Think of a target helix that offers very little to hold: an alanine here, a leucine there, and between them glutamine, glutamate and lysine, with a lone phenylalanine in the loop just before it. A binder has to cover the small nonpolar spots without burying the charged neighbors badly. That is the problem posed by our target, a PDZ domain-containing protein from Euteleostomi. PDZ domains are best known for gripping the tail ends of other proteins.

The target sequence is: VENGWVLVEALLQGGAPWGFTLQGGLEHGEPLIISKVEEGGKADSLERPLHVGDELVIINDVELSGFRQEAIALVKGSYKTLKITIRRYTCLHSCVS

The binder is an 86-residue minibinder, a long leading loop followed by helices, and it starts as: PPPNEEPAGGGPMSPEEVVRQLELLVGLLEYMKARRIRPSRNIRKLVRMWINIGEDTLQRMIEAGASEEIIRRAREALRKLRELLQ

In silico complex, binder last:
């Protein structure tokens, strides 16, 4: 059984709204993940779209500490572009449901 | 209980939204202090950016005759942020 993940970099352009929702973070003792991607929104319309379950790790070249409020403050401080890097766990045959 | 999820926002913010963001950052720094977690350089830089945004917003609220309550909240949040960065 092999554990795996990939990093995906997304560049959202054109300003908010960005089209995704965050859940968790260290405030709740949880990883900081995308819990919703708005259909047809900017996050959904990328060449490599964001997915529910993606874990945020970097925003605008700033490595996150894991706190949701840090991430939200970085996003709210961005106007025209938002660059994020997420960690996406790959599902090998041991992850079959 | 506080919500466990929130849309990724952005763009222009109302003065009330700015003050709320300052208060959330106070909460983050207070949480970290209580748990003996030093804010990283990145978090400290982020807080300084929001202090600047908040100071500009406070000035605009005063000039616009905003309520004493929102002005008091803004001043207190800014005071706490500056203190917590020490």
């Amino acid at each position: 059984v092999e554990n795996g993940w990939v990093l995906v970099e997304a560049l959202l352009q054109g300003g908010a709204p960005w089209g995704f929702t965050l859940q968790g973070g260290l405030e709740h003792g949880e990883p900081l993940i995308i819990s919703k991607v708005e259909e047809g929104g900017k996050a959904d319309s990328l060449e490599r779209p964001l997915h529910v379950g993606d874990e945020l790790v970097i925003i605008n070249d700033v490595e996150l500490s894991g706190f949701r409020q840090e991430a939200i403050a970085l996003v709210k401080g961005s106007y025209k572009t938002l660059k994020i890097t997420i960690r996406r766990y790959t599902c090998l045959h041991s992850c079959v449901s | 209980p506080p919500p466990n999820e929130e849309p990724a926002g952005g763009g222009p913010m109302s003065p009330e939204e700015v003050v709320r963001q300052l208060e959330l950052l106070v909460g983050l720094l207070e949480y970290m202090k209580a748990r003996r977690i030093r804010p990283s350089r990145n978090i400290r830089k982020l807080v300084r950016m929001w202090i600047n945004i908040g100071e500009d917003t406070l000035q605009r609220m005063i000039e616009a005759g905003a309520s004493e309550e929102i002005i008091r909240r803004a001043r207190e949040a800014l005071r706490k942020l500056r203190e917590l960065l020490q």

A word of caution: every structure and every change in binding here comes out of a computer model, and nothing has been measured at the bench.

In the starting model, the binder's loop reaches the target mostly through polar contacts. Its first helix lays Gln21 and Leu25 on the target's Ala73, and Leu28, Tyr31 and Met32 on Phe67. Its second helix brings Leu46 to Glu70, Ala73 and Leu74, and Trp50 to Ala73 and Lys76.

We begin in the loop, with Glu5Met and Glu6Leu together. The predicted effect of this pair on binding is favorable, so it becomes the running best. That is surprising, because Glu5 was hydrogen-bonded to the target's Ser35, and Glu6 held a salt bridge to Arg68 and a hydrogen bond to Gln69. Now Met5 only grazes Tyr79, and Leu6 has no lasting partner. The pose shifts, the loop's bonds to Gly24 disappear, and binder Asn42 gains a side-chain hydrogen bond to the backbone of Glu63. These contacts don't account for the gain, and we can't divide it between the two replacements.

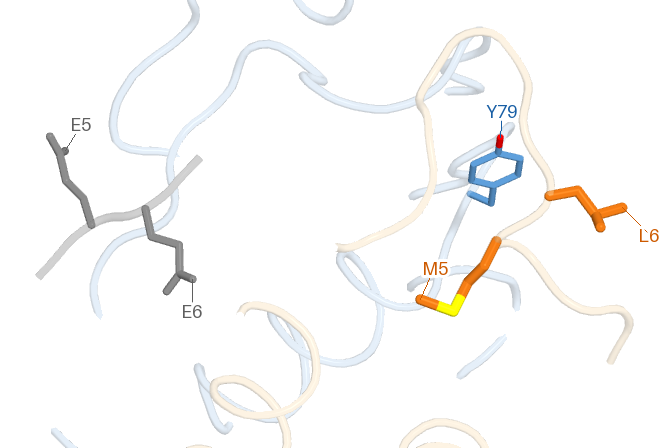
Glu5Met and Glu6Leu near the target's Tyr79, with the old side chains in gray, the new ones in orange and the target in blue. These views use one predicted model apiece and draw its polar contacts as dashes; only those that persist from model to model count as bonds in the text.

Now helix 1, and a single replacement, Leu25Phe. It is predicted to weaken binding to the target severely, and the running best stays put. Leu25 rests on the target's Ala73; with phenylalanine there, the model no longer settles on a believable pose. Perhaps the larger aromatic ring is simply too big for this spot.

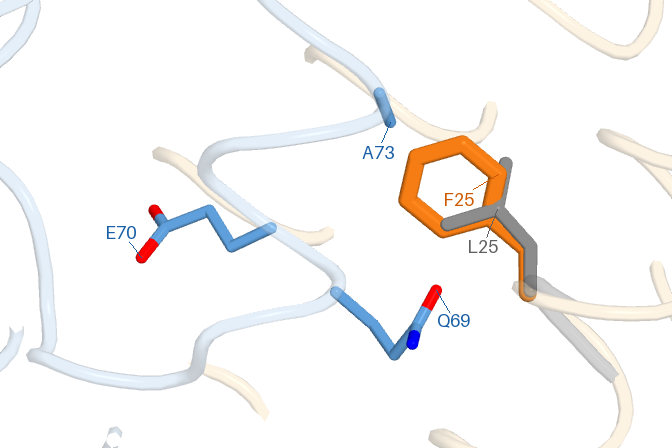
Leu25Phe, shown with target residues Gln69, Glu70 and Ala73.

The next design carries Pro7Leu in the loop and Gln21Lys in helix 1. Seemingly, this variant's predicted affinity for the target is far lower than that of the running best, which we keep. Pro7 had no steady contact to lose, while Gln21 lay on Ala73. No reliable pose comes back. One plausible reason is that Lys21 brings a positive charge to a stretch of target that already has Lys76, but Pro7Leu may share the blame.

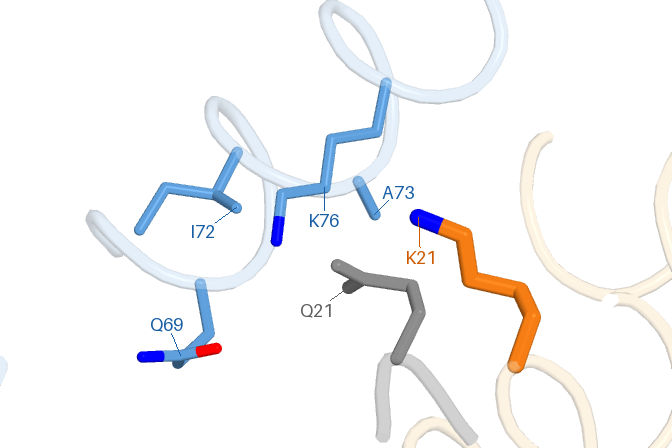
Gln21Lys, shown with target residues Gln69, Ile72, Ala73 and Lys76.

Four replacements come next: Gly10Ser and Pro12Val in the loop, Met32Asp in helix 1 and Leu46Arg in helix 2. Their joint effect on binding is predicted to be strongly detrimental, and the running best stands. The two loop residues did little at the interface. Met32, though, covered Phe67, and Leu46 covered Glu70, Ala73 and Leu74. The likely trouble is charge placed where nonpolar side chains had been packing, though the model gives no trustworthy pose to check that against.

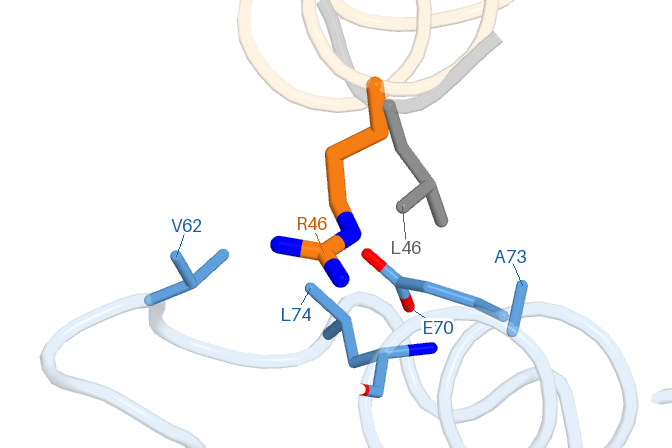
Leu46Arg, shown with target residues Val62, Glu70, Ala73 and Leu74.

Another set of four: Leu6Phe, Gln21Arg, Leu28Ile and Met32Val. Together they are predicted to weaken binding to the target drastically, so nothing carries forward. Leu6 had no steady contact, Gln21 sat on Ala73, Leu28 on Phe67 and Gln69, and Met32 on Phe67. Three of the changes swap one nonpolar side chain for another; Arg21 is the one that adds charge, which makes it a suspect. With the pose lost, it is no more than that.

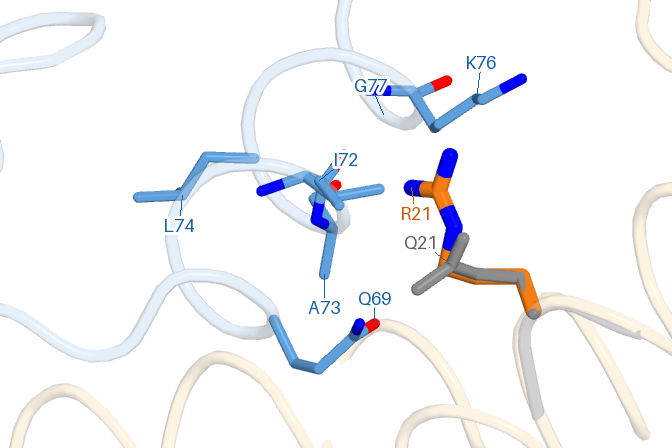
Gln21Arg, shown with target residues Gln69, Ile72, Ala73, Leu74, Lys76 and Gly77.

Here we pair Asn4Glu in the loop with Trp50Phe in helix 2. Seemingly, the variant's affinity is far lower than the running best's, again by prediction, and the running best remains. Asn4 was touching nothing consistently. Trp50 was busy: its side chain hydrogen-bonds to the backbone of Ala73 while the ring packs against Lys76. Phenylalanine keeps an aromatic ring but can't make that hydrogen bond, which may be why the pose falls apart. Asn4Glu can't be ruled out as a contributor.

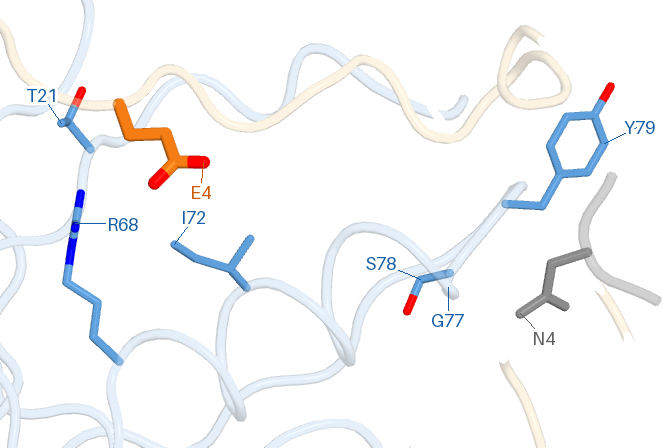
Asn4Glu, shown with target residues Thr21, Arg68, Ile72, Gly77, Ser78 and Tyr79.

Back in the loop, we try Leu6Val with Met13Gln. The effect on binding is predicted to be detrimental, though not ruinous, and the running best holds. Val6 now brushes Phe20, Leu22 and Ile72, where Leu6 had no firm contact. Met13 packed on Lys76; Gln13 instead makes a side-chain hydrogen bond to that lysine's backbone. On paper that isn't a poorer interface, so the contacts leave the loss unexplained.

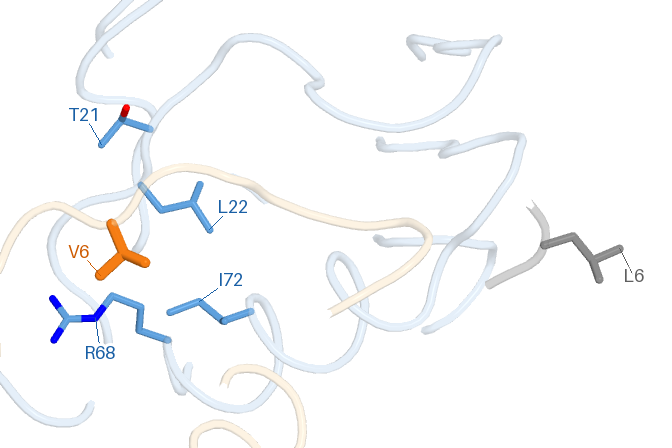
Leu6Val, shown with target residues Thr21, Leu22, Arg68 and Ile72.

Next, two neighbors on helix 1, Leu28Gln and Met32Trp. The pair is predicted to weaken binding to the target severely, and we go back to the running best. Both original side chains lie against Phe67, with Leu28 also touching Gln69. The replacements put a polar group at one position and a much bulkier one at the other, and either could upset a nonpolar contact with Phe67. No dependable pose emerges to tell us which matters more.

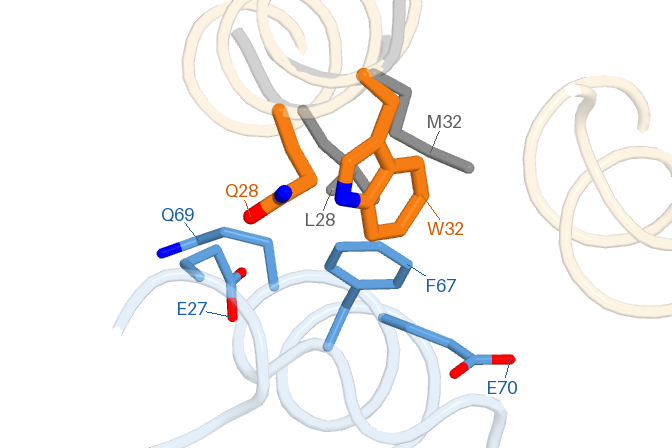
Leu28Gln and Met32Trp, shown with target residues Glu27, Phe67, Gln69 and Glu70.

A single small replacement on the same helix: Tyr31Phe. Seemingly, the variant's predicted affinity is higher than that of the running best, and it takes over that role. Tyr31 packed on Phe67; Phe31 packs on Phe67 and Glu27, in a somewhat shifted pose. The only thing removed is a hydroxyl group, so a plausible reading is that a purely nonpolar ring suits the company of Phe67 better.

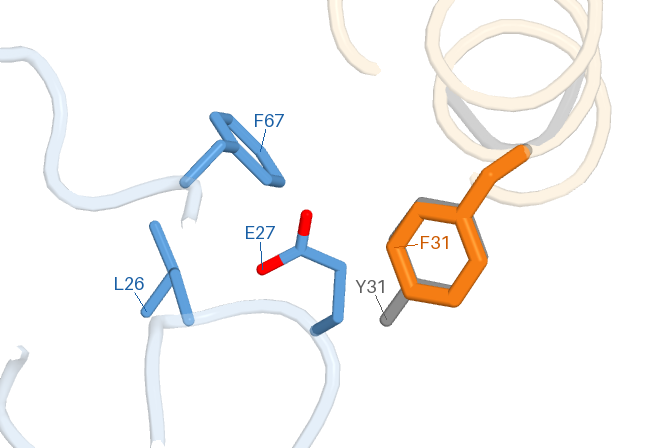
Tyr31Phe, shown with target residues Leu26, Glu27 and Phe67.

Now four replacements spread across the binder: Gly10Val in the loop, Leu24Ala in helix 1, Asn52Arg in helix 2 and Ile71Lys in helix 3. Their combined effect on binding is predicted to be favorable, and all four join the running best. Only position 24 meets the target at all: Leu24 packed on Gln69, while Ala24 just skims it. The other three have no steady contact before or after. So the interface doesn't explain the improvement, and no single change can claim it.

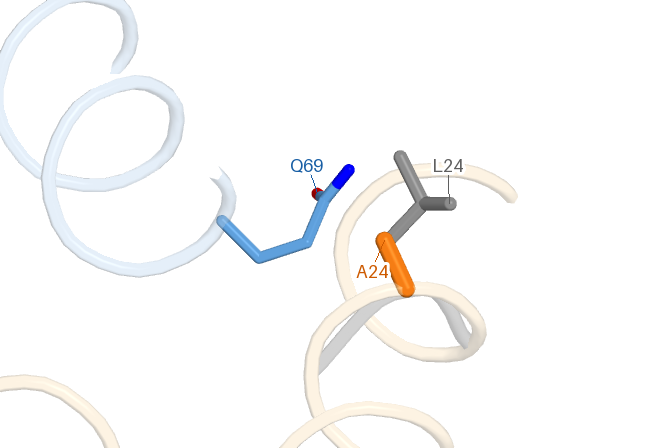
Leu24Ala, shown with target residue Gln69.

On helix 1 we put in two methionines, Gln21Met and Phe31Met. They are predicted to leave binding to the target about unchanged, and the running best is kept. Met21 reaches further than Gln21 did, touching Ile72 and Lys76 as well as Ala73, and Met31 keeps both Glu27 and Phe67. Elsewhere, Arg35 gains a side-chain hydrogen bond to the backbone of Glu27, while Leu28 loses Glu70. Methionine is nonpolar and flexible, which may be why it fits in at both places. The extra contacts bring no predicted benefit.

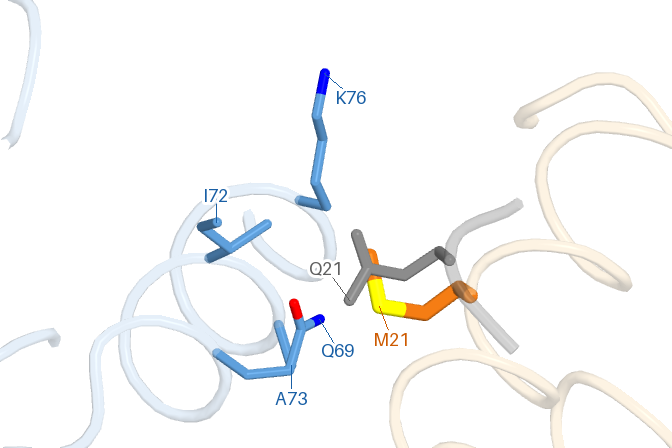
Gln21Met, shown with target residues Gln69, Ile72, Ala73 and Lys76.

Position 24 again, alone this time: Ala24Arg. Seemingly, the affinity of this variant is lower than the running best's, as predicted, so alanine stays. Arg24 packs properly on Gln69, where Ala24 hardly made contact. More contact, then, yet a worse prediction. Gln69 is neutral, so arginine's charge finds no opposite charge there, and that may be part of the cost.

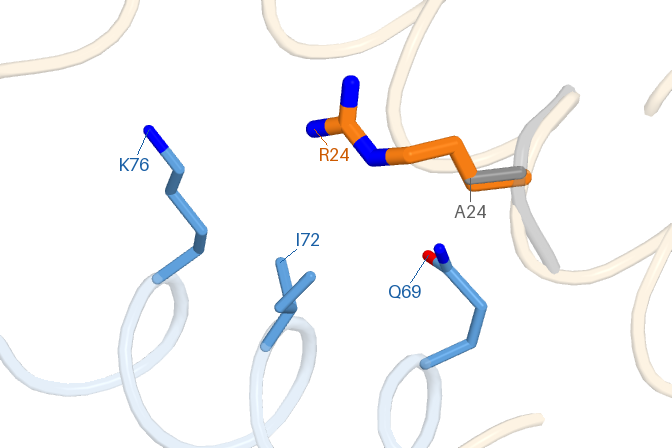
Ala24Arg, shown with target residues Gln69, Ile72 and Lys76.

The next design joins Gln21Ile in helix 1 to Leu46Gly in helix 2. The predicted effect on binding is severely detrimental, and the running best is untouched. Gln21 sits on Ala73, and Leu46 spans Glu70, Ala73 and Leu74. Glycine has no side chain to cover those three residues, a likely reason for the pose dissolving, although Ile21 may contribute.

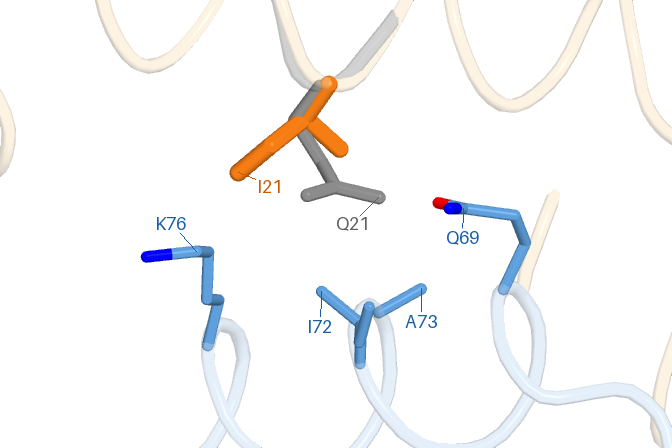
Gln21Ile, shown with target residues Gln69, Ile72, Ala73 and Lys76.

Here Pro7Glu in the loop comes with Phe31Tyr in helix 1, which restores the starting residue. The pair is predicted to weaken binding to the target, and neither is adopted. In the running best, Pro7 packs on Tyr79; Glu7 has no steady contact, and neighboring Leu6 stops packing on Gly77. Tyr31 still touches Glu27 and Phe67. Exchanging nonpolar proline for a charged residue beside an aromatic ring probably hurts, and the returning hydroxyl may too.

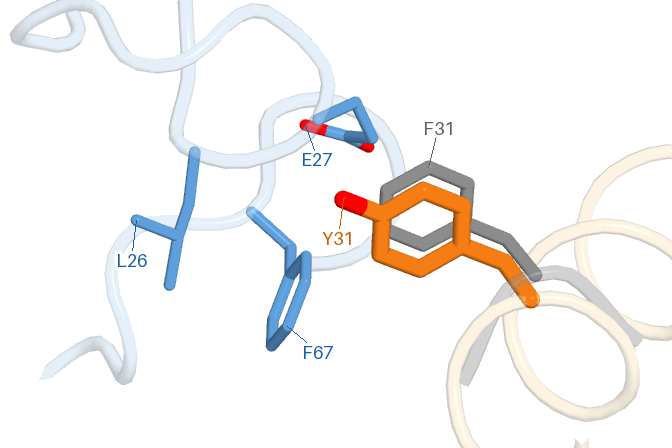
Phe31Tyr, shown with target residues Leu26, Glu27 and Phe67.

Then Asn4Lys in the loop with Ile43Leu in helix 2. The effect on binding is predicted to be detrimental, and the running best remains. Asn4 packs on Asn60, but Lys4 finds no steady partner. Ile43 touches Phe67 and Glu70; Leu43 keeps only Glu70. Pro7 also lets go of Tyr79. The likeliest reason is this loss of nonpolar contact, with the share of each replacement unknown.

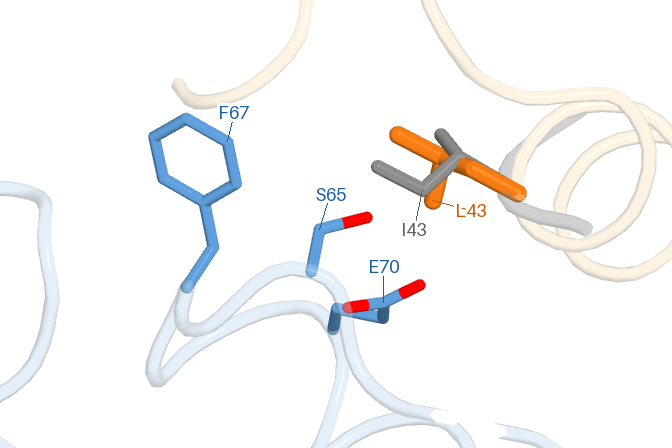
Ile43Leu, shown with target residues Ser65, Phe67 and Glu70.

Four at once: Leu6Phe, Gln21Ile, Leu25Glu and Leu46Phe. Seemingly, this variant's predicted affinity is far below that of the running best, which we retain. Leu6 now pairs backbone to backbone with Gly77 and packs on it; Gln21 and Leu25 lie on Ala73; Leu46 covers Glu70, Ala73 and Leu74. All of that becomes uncertain. A charged Glu25 against small, nonpolar Ala73 looks like a poor match, but the bulky Phe46 is also a candidate.

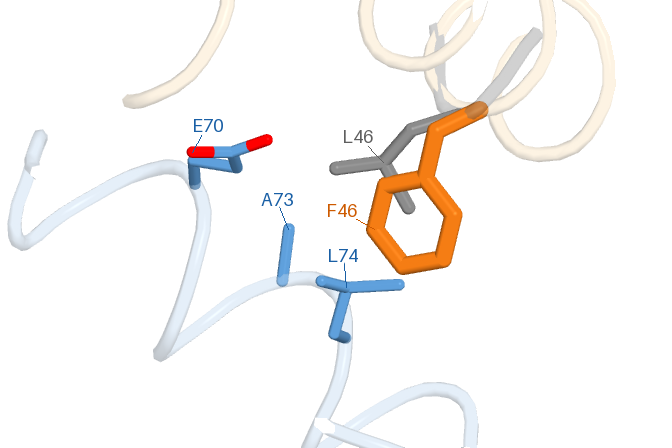
Leu46Phe, shown with target residues Glu70, Ala73 and Leu74.

And a gentle one, Leu6Ile by itself. It is predicted to leave binding to the target about the same, so the running best keeps its leucine. Ile6 preserves both the backbone pairing with Gly77 and the packing on it, and Ser40 gains a hydrogen bond to Ser65. Two nonpolar side chains of equal size seem interchangeable here.

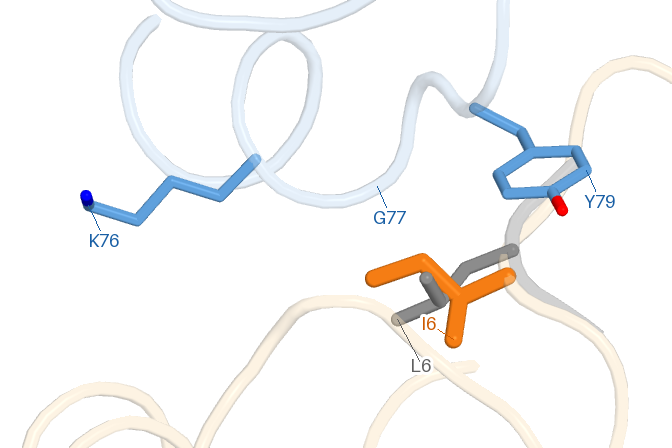
Leu6Ile, shown with target residues Lys76, Gly77 and Tyr79.

So the overall best is the design that took on Gly10Val, Leu24Ala, Asn52Arg and Ile71Lys, on top of Glu5Met, Glu6Leu and Tyr31Phe. Its predicted binding is far better than the starting design's, and the model is confident of its interface.

The final sequence is: PPPNMLPAGVGPMSPEEVVRQLEALVGLLEFMKARRIRPSRNIRKLVRMWIRIGEDTLQRMIEAGASEEIKRRAREALRKLRELLQ

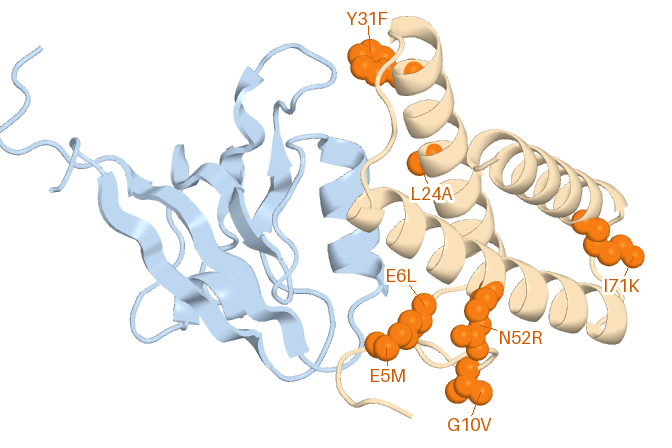
The whole final complex, with the target in pale blue, the binder in pale orange and the side chains that differ from the start as orange spheres.

What does this target want from a binder? The predictions favor a nonpolar face on two helices. In helix 1, Leu25 should stay a leucine against Ala73: phenylalanine alone is ruinous there, and glutamate appears only in a failed group. Position 31 should be nonpolar against Phe67 and Glu27. Phenylalanine beats tyrosine on its own, and methionine holds level when paired with Gln21Met. Leu28 and Met32 also serve Phe67, and every group that altered them fails, though none isolates either one.

In helix 2, Leu46 covers Glu70, Ala73 and Leu74. Arginine, glycine and phenylalanine all appear there in failing combinations, so leucine is the safe choice. Trp50 offers both a ring and a hydrogen bond to Ala73's backbone, and is best kept. Ile43 looks preferable to leucine, with the caveat that Asn4 changed at the same time.

Position 21 accepts glutamine or methionine; lysine, arginine and isoleucine occur only in failed groups. At 24, small alanine is favored over arginine. In the loop, position 6 takes leucine or isoleucine equally well, and Pro7 seems worth keeping beside Tyr79.

What to avoid, then, is charge or excess bulk against Ala73 and Phe67. Be wary, too, of counting contacts: Arg24 gains one and is predicted to bind worse, while the opening pair of loop replacements gives up a salt bridge and is predicted to bind better.